Shaping a helical minibinder against a LuxR-type protein

The starting design was an 88-residue minibinder with three helices, set against a mostly helical site on an HTH luxR-type domain-containing protein from Marixanthomonas.

Target sequence: MNIYTKLTTLLEEAKEHSFQLNTSETITVLDALKHISENKKILDKAIYHALVLKQQSPKVKNLTRRETQIFNLVGNGFRSKEIALMLSISQATVCTHRKNIIKKLNITGSRQLQSLAYKYTENKAINPLPTKNTQ

Starting binder sequence: NELREAASRAMDSVIRQVRELIAYINSNGFSPRLRTLLERILEALEELRAFQDRAIRDGDDDEIERIYRFLHEVEERIVRIFADPANQ

In silico complex, binder last:
Amino acid sequence: MNIYTKLTTLLEEAKEHSFQLNTSETITVLDALKHISENKKILDKAIYHALVLKQQSPKVKNLTRRETQIFNLVGNGFRSKEIALMLSISQATVCTHRKNIIKKLNITGSRQLQSLAYKYTENKAINPLPTKNTQ
Amino acid sequence: NELREAASRAMDSVIRQVRELIAYINSNGFSPRLRTLLERILEALEELRAFQDRAIRDGDDDEIERIYRFLHEVEERIVRIFADPANQ
Repeated sequence: MNIYTKLTTLLEEAKEHSFQLNTSETITVLDALKHISENKKILDKAIYHALVLKQQSPKVKNLTRRETQIFNLVGNGFRSKEIALMLSISQATVCTHRKNIIKKLNITGSRQLQSLAYKYTENKAINPLPTKNTQ
Repeated sequence: NELREAASRAMDSVIRQVRELIAYINSNGFSPRLRTLLERILEALEELRAFQDRAIRDGDDDEIERIYRFLHEVEERIVRIFADPANQ
């Protein structure tokens, strides 16, 4: 087997194993790839999308699925334009979801939304609220 | 010459990228299977570097150009392993 075929085969095996990566593993590799790729914007978005999936919190159960995605993206520092692009929806739709999140969380605006969402993405700073079950 | 220098820079860059990936995986407790595959890729890249060094000594510009183009393919495929939308 020549060296070109050997490398190509190894790269295909690595691609197959990447489909079995969990979210944490994906984030780690995507972060490493920021030093490699000339197209850092695509990698930045992929990394932040994976971070959002990893840090979903059950505490905000009153949020819809879409609202939870947007809440997590806000906590990772994405702006409404970026969120719209990542979720393939309009900026107007993102703004509507943000207003609904603000209302459901009983907070007074975008500043408090960012602060609360940041706490949820920190994971360490959001100790699970004392739950009724103490296991 | 310019081709030789570009090919050498591309080889160094790809090898460095793979080493950094392996280091990230080791530091973060990543999948042993993927780590092993990346280590095998690194070993094969060192073999390709030796082949490149031989092509340079022999003045085989056709092979140097082939290696150079292949290294760009390798870089793109490494990125696509993890950034491909199908992985999400």

Binder helices 2 and 3 lay along the target's N-terminal helix, covering its I3, Y4, L7, L10 and L11, with salt bridges along the edges. Helix 1, together with binder F30 and F82, met a further hydrophobic stretch that included target L21, V29, L33 and I36. All structures and outcomes described here were predicted by computer, not measured. Each variant was made from the incumbent, the best design up to that point.

Y24T, in helix 1, ranked better than the start and was carried forward. The tyrosine had rested against target T28 and A32; threonine kept both and also reached V29. Elsewhere, binder E20 met target A32, while binder F30 left target L21. The short, branched side chain may have let helix 1 settle more comfortably than the bulky ring did.

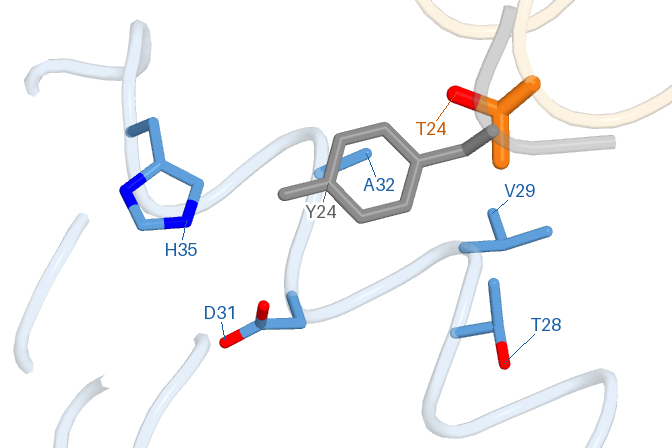
Y24T beside target T28, V29 and A32, with the old side chain in gray, the new one in orange and target residues in blue. Dashes in these pictures mark polar contacts in a single prediction; the description keeps to bonds found in a majority of the models.

L45M+E47I, both in helix 2, ranked far worse and was dropped. Binder L45 had touched target L7, and E47 had lain against target I3 while forming a salt bridge with K6. The variant could not be placed reliably on the target. Isoleucine cannot make that salt bridge, and methionine is more flexible than leucine, so either replacement could have contributed.

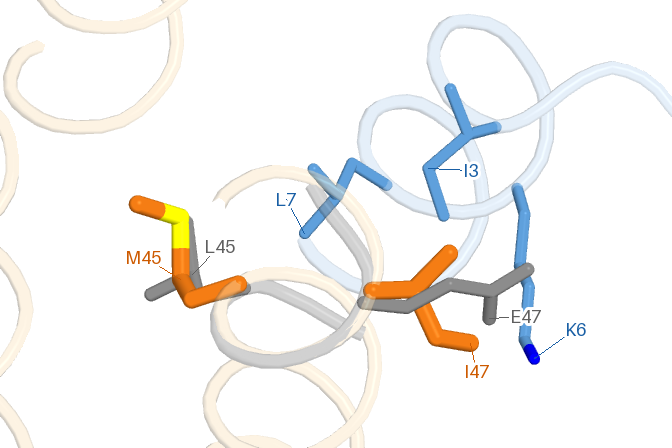
L45M+E47I laid onto the earlier design's pose, near target I3, K6 and L7.

With E2R+N87A, the modelled interaction got stronger, giving a new incumbent. Position 2 in helix 1 had no stable contact with the target before or after. Neither did loop position 87, whose initial hydrogen bond to target S18 had already faded. Binder F30 regained target L21 and binder T24 lost target T28, but these shifts do not clearly explain the gain.

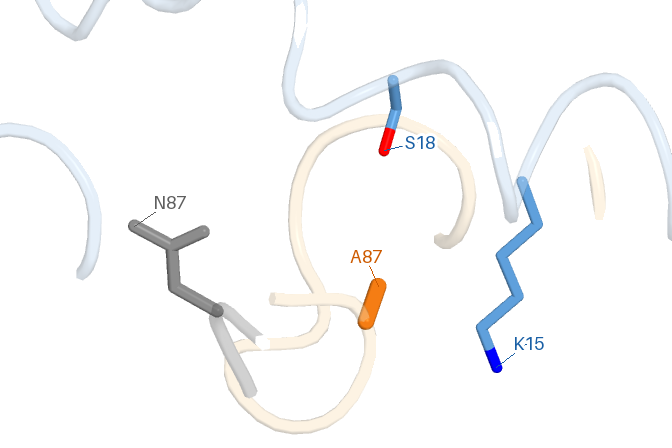
N87A near target K15 and S18, with the old binder laid onto the new pose.

L21V+F30A+R33G left the ranking about level, so the incumbent stayed. In helix 1, valine preserved the leucine's contacts with target V29 and L33. Alanine at loop position 30 gave up the ring's packing against target L21, E25, T28 and V29. In helix 2, glycine lost the arginine's hydrogen bond to target H17 and only grazed H17 and Q20. Contacts gained between binder T24 and target T28, and between binder L34 and target H17, may have offset these losses.

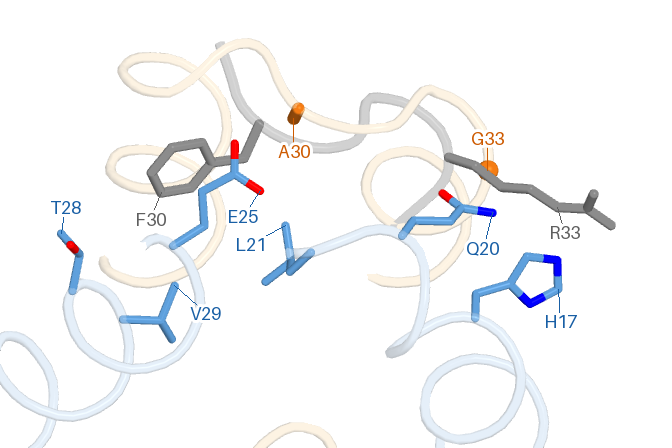
F30A+R33G with target H17, Q20, L21, E25, T28 and V29.

S31E+L37V+F51R ranked better, and all three replacements were kept. In the loop, S31 had only brushed the target, whereas the longer glutamate lay against its Q20. In helix 2, valine at 37 retained target E13 and A14 and exchanged H17 for L10, while binder L34 picked up H17. Position 51 moved from target Y4 to I3, a contact that arginine's aliphatic stem could support. Binder Q17, L48 and E63 lost their respective contacts with target S37, L7 and Y4. The net gain cannot be assigned to any one replacement.

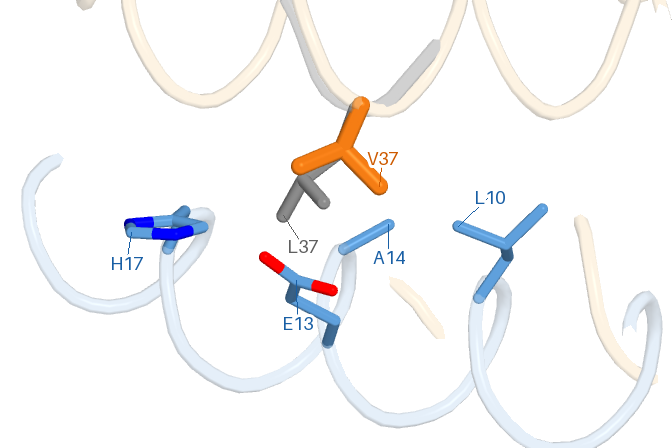
L37V among target L10, E13, A14 and H17.

L48K+E63Q+R80H made the modelled interaction much weaker and was discarded. Binder L48 in helix 2 had covered target I3, while E63 and R80 in helix 3 had only skimmed target Y4 and K15. No dependable bound arrangement emerged. Putting a charged lysine at a hydrophobic contact is a plausible cause, although it was not tested alone.

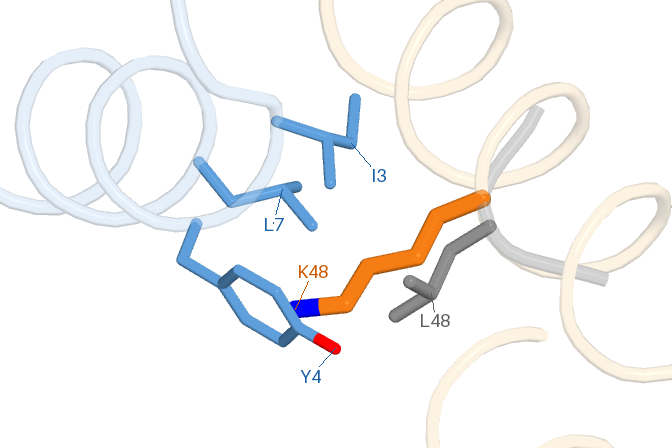
L48K superimposed on the earlier design's pose, beside target I3, Y4 and L7.

I41L+A44R, in the middle of helix 2, ranked far below the incumbent. Binder I41 had nestled against target L10 and L11, and A44 against L7; the variant's placement was uncertain. Alanine lets helices approach closely, so a long, charged arginine may not have fitted. Leucine branches differently from isoleucine and could also have disturbed the packing.

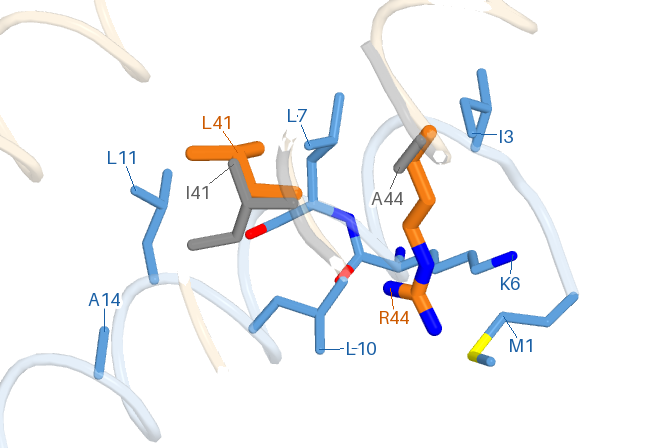
I41L+A44R laid onto the earlier design's pose, with target K6, L7, L10 and L11.

T24Y+I41M also ranked far worse and was set aside. The restored tyrosine touched target T28 and A32 instead of V29 and A32, and binder E20 lost target A32, reversing changes seen with Y24T. Methionine at 41 still reached target L10 and L11, and binder F82 gained target L33. The earlier comparison suggests that tyrosine accounted for some of the decline, but methionine may have fitted less well despite keeping the same partners.

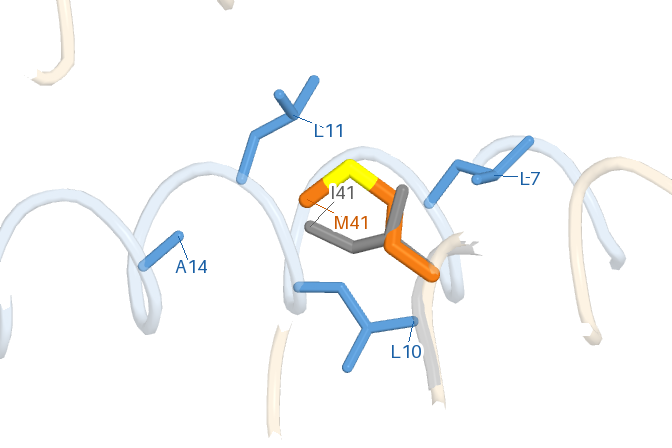
I41M near target L7, L10, L11 and A14, with the old binder laid onto the new pose.

The modelled interaction weakened sharply with E63T+F70M+F82V, all in helix 3, and the incumbent remained. Binder E63 had been marginal, but F70 had pressed against target Y4 and L7, and F82 had sat among target S18, L21, V29 and L30. The prediction gave no trustworthy position for the variant. Removing both rings probably left hydrophobic surfaces poorly filled, though their separate costs are unknown.

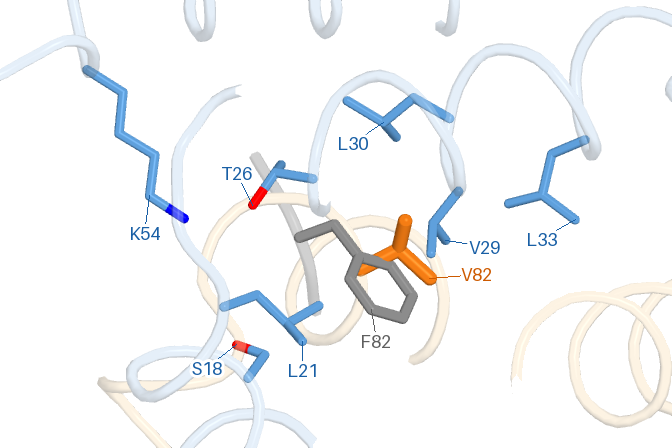
F82V overlaid on the earlier design's pose, among target S18, L21, V29, L30 and L33.

A44F+E75K ranked far worse and was not retained. Binder A44 had faced target L7, and E75 in helix 3 had made a hydrogen bond to N39 in a target loop. With the new complex poorly defined, the cause can only be inferred: phenylalanine may have crowded the helices, or the charge reversal may have upset the loop contact.

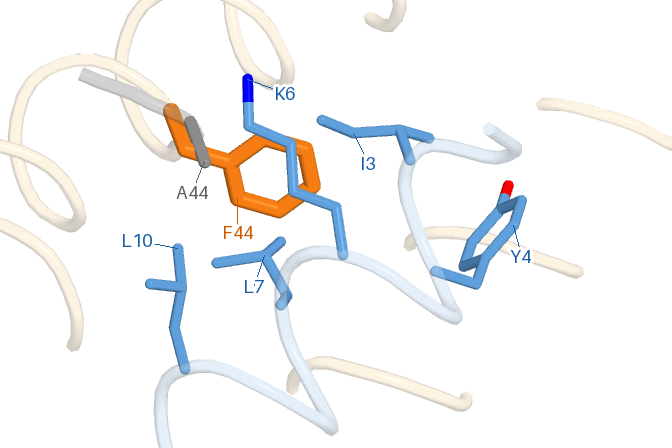
A44F laid onto the earlier design's pose, near target I3, K6, L7 and L10.

R9L+A44M+V79L likewise gave a much weaker modelled interaction and was rejected. Binder R9 in helix 1 had no lasting target partner, whereas A44 had met target L7 and V79 in helix 3 had met target I42 and L43. The variant found no well-defined seat. Both contacting positions stayed hydrophobic but grew, which suggests a problem of space.

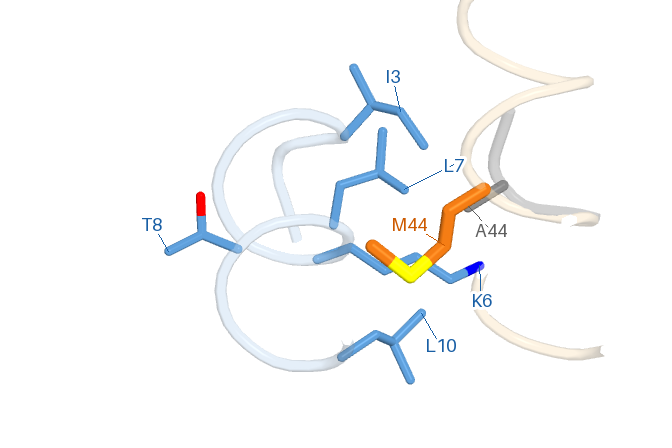
A44M superimposed on the earlier design's pose, beside target K6, L7 and L10.

R33E alone ranked far worse, so the arginine stayed. It had rested on target H17, and with glutamate the binder could no longer be positioned with confidence. Loss of that contact seems an incomplete explanation, because glycine had been tolerated here in an earlier combination. The negative charge is a likelier cause, perhaps through repulsion from target E13, a helical turn from H17, or from the binder's own E31.

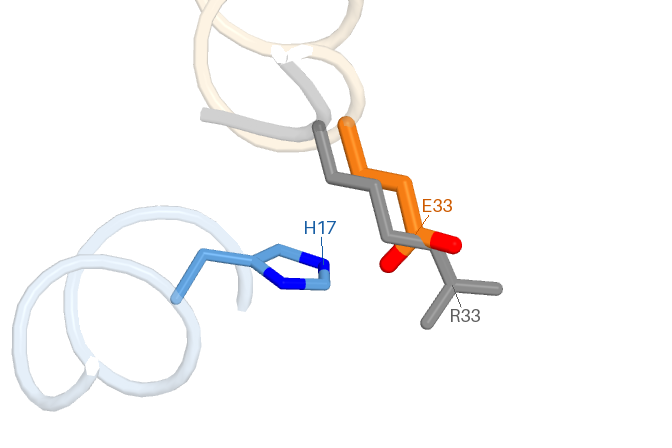
R33E laid onto the earlier design's pose, next to target H17.

R9Y+R33D+A44S fell far down the ranking and was dropped too. It altered the non-contacting position 9 along with the binder's partners for target H17 and L7, and its own contacts could not be read reliably. The result with aspartate fits the idea that negative charge is unwelcome at 33. Serine, however, also put a polar hydroxyl at a hydrophobic contact, so the causes cannot be separated.

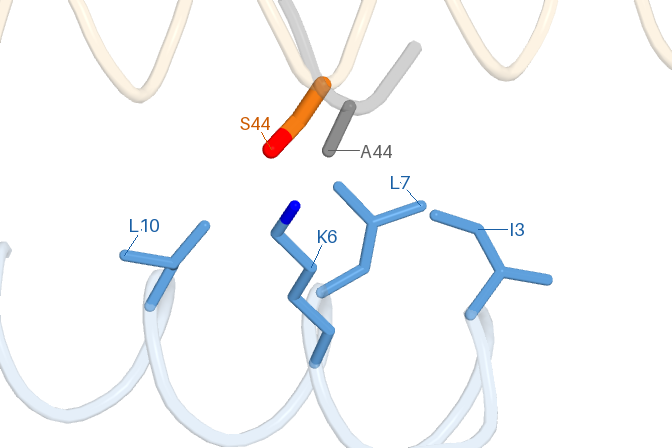
A44S overlaid on the earlier design's pose, with target I3, K6, L7 and L10.

For Q17Y+E47V, the modelled interaction was much weaker, leaving the incumbent in place. Binder Q17 in helix 1 had lain against target L33 and I36, and E47 against target I3. No convincing complex was predicted. A rigid ring may have been awkward at 17. Alternatively, valine, like the isoleucine tried earlier at 47, is beta-branched and removes a negative charge near target K6.

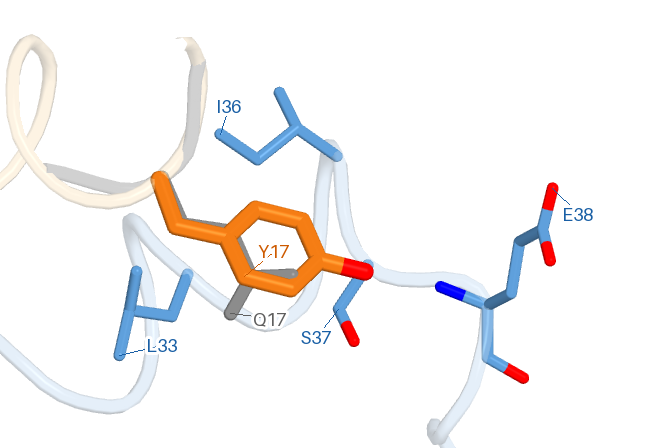
Q17Y laid onto the earlier design's pose, near target L33, I36, S37 and E38.

S13R+Q17M, both in helix 1, ranked better and became the incumbent. Serine had made no consistent contact, but arginine reached target I36 and E38 and formed a salt bridge with the latter. Methionine kept target L33 and I36 and added S37. Binder E75 also gained hydrogen bonds to target S37 and the backbone of E38, while binder A83 lost target A46. Both the charge pairing and a flexible nonpolar chain against aliphatic residues could have helped.

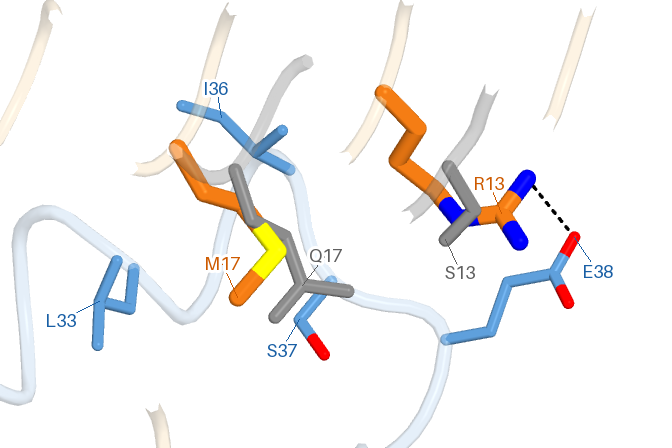
S13R+Q17M with target L33, I36, S37 and E38.

R40I+E47F+R66L ranked far worse and was not adopted. In helix 2, binder R40 had leaned on target L10 and formed a salt bridge with E13, and E47 had touched target I3. In helix 3, R66 had lain against target Y4. The variant's binding geometry was unresolved. Making these charged positions hydrophobic ruled out the salt bridge and may have removed side chains suited to the partly exposed rim.

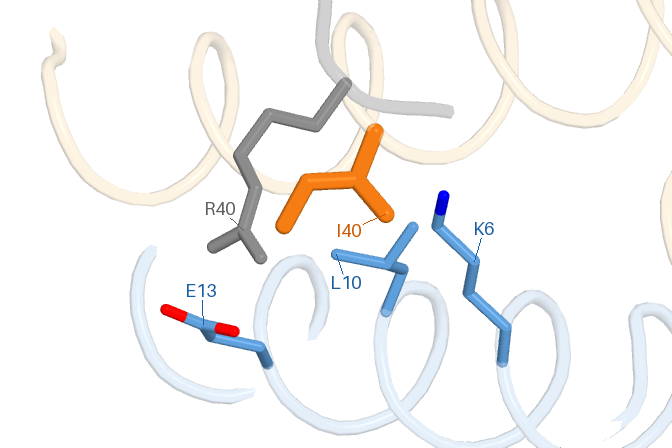
R40I superimposed on the earlier design's pose, beside target K6, L10 and E13.

The best design overall carried E2R+S13R+Q17M+Y24T+S31E+L37V+F51R+N87A. It ranked far better than the start, and its interface was predicted with confidence.

Final binder sequence: NRLREAASRAMDRVIRMVRELIATINSNGFEPRLRTVLERILEALEELRARQDRAIRDGDDDEIERIYRFLHEVEERIVRIFADPAAQ

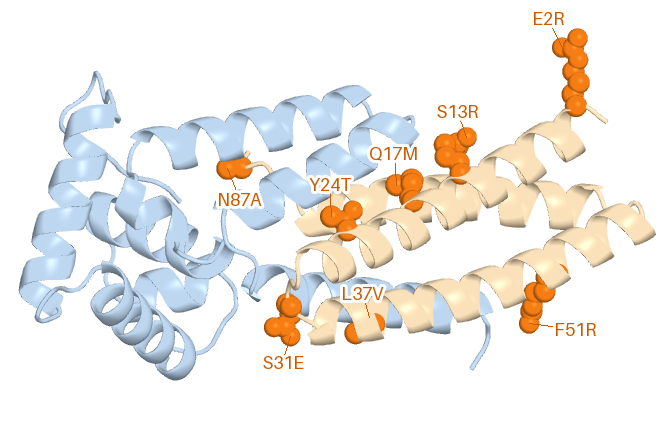
The whole final complex, with the target in pale blue, the binder in pale orange and side chains that differ from the start as orange spheres.

Against this target, the predictions favor a closely fitted hydrophobic face: binder I41, A44, L45, L48, F70 and V74 along the target's N-terminal helix, and an aromatic F82 against target L21, V29, L30 and L33. In helix 1 they prefer threonine to tyrosine at 24. Arginine at 13, paired with target E38, and methionine at 17 were favored together, as were binder E31, V37 and R51. At the rim, the best design kept long charged side chains, including binder R40 and R77 opposite target E13 and E12.

The clearest thing to avoid, according to the predictions, is an acidic residue at binder position 33. They also argue against replacing the small A44 or the branched I41, putting a charge at 48, removing the rings at 70 and 82, or making E47 hydrophobic, although each of these warnings rests on variants that carried several replacements.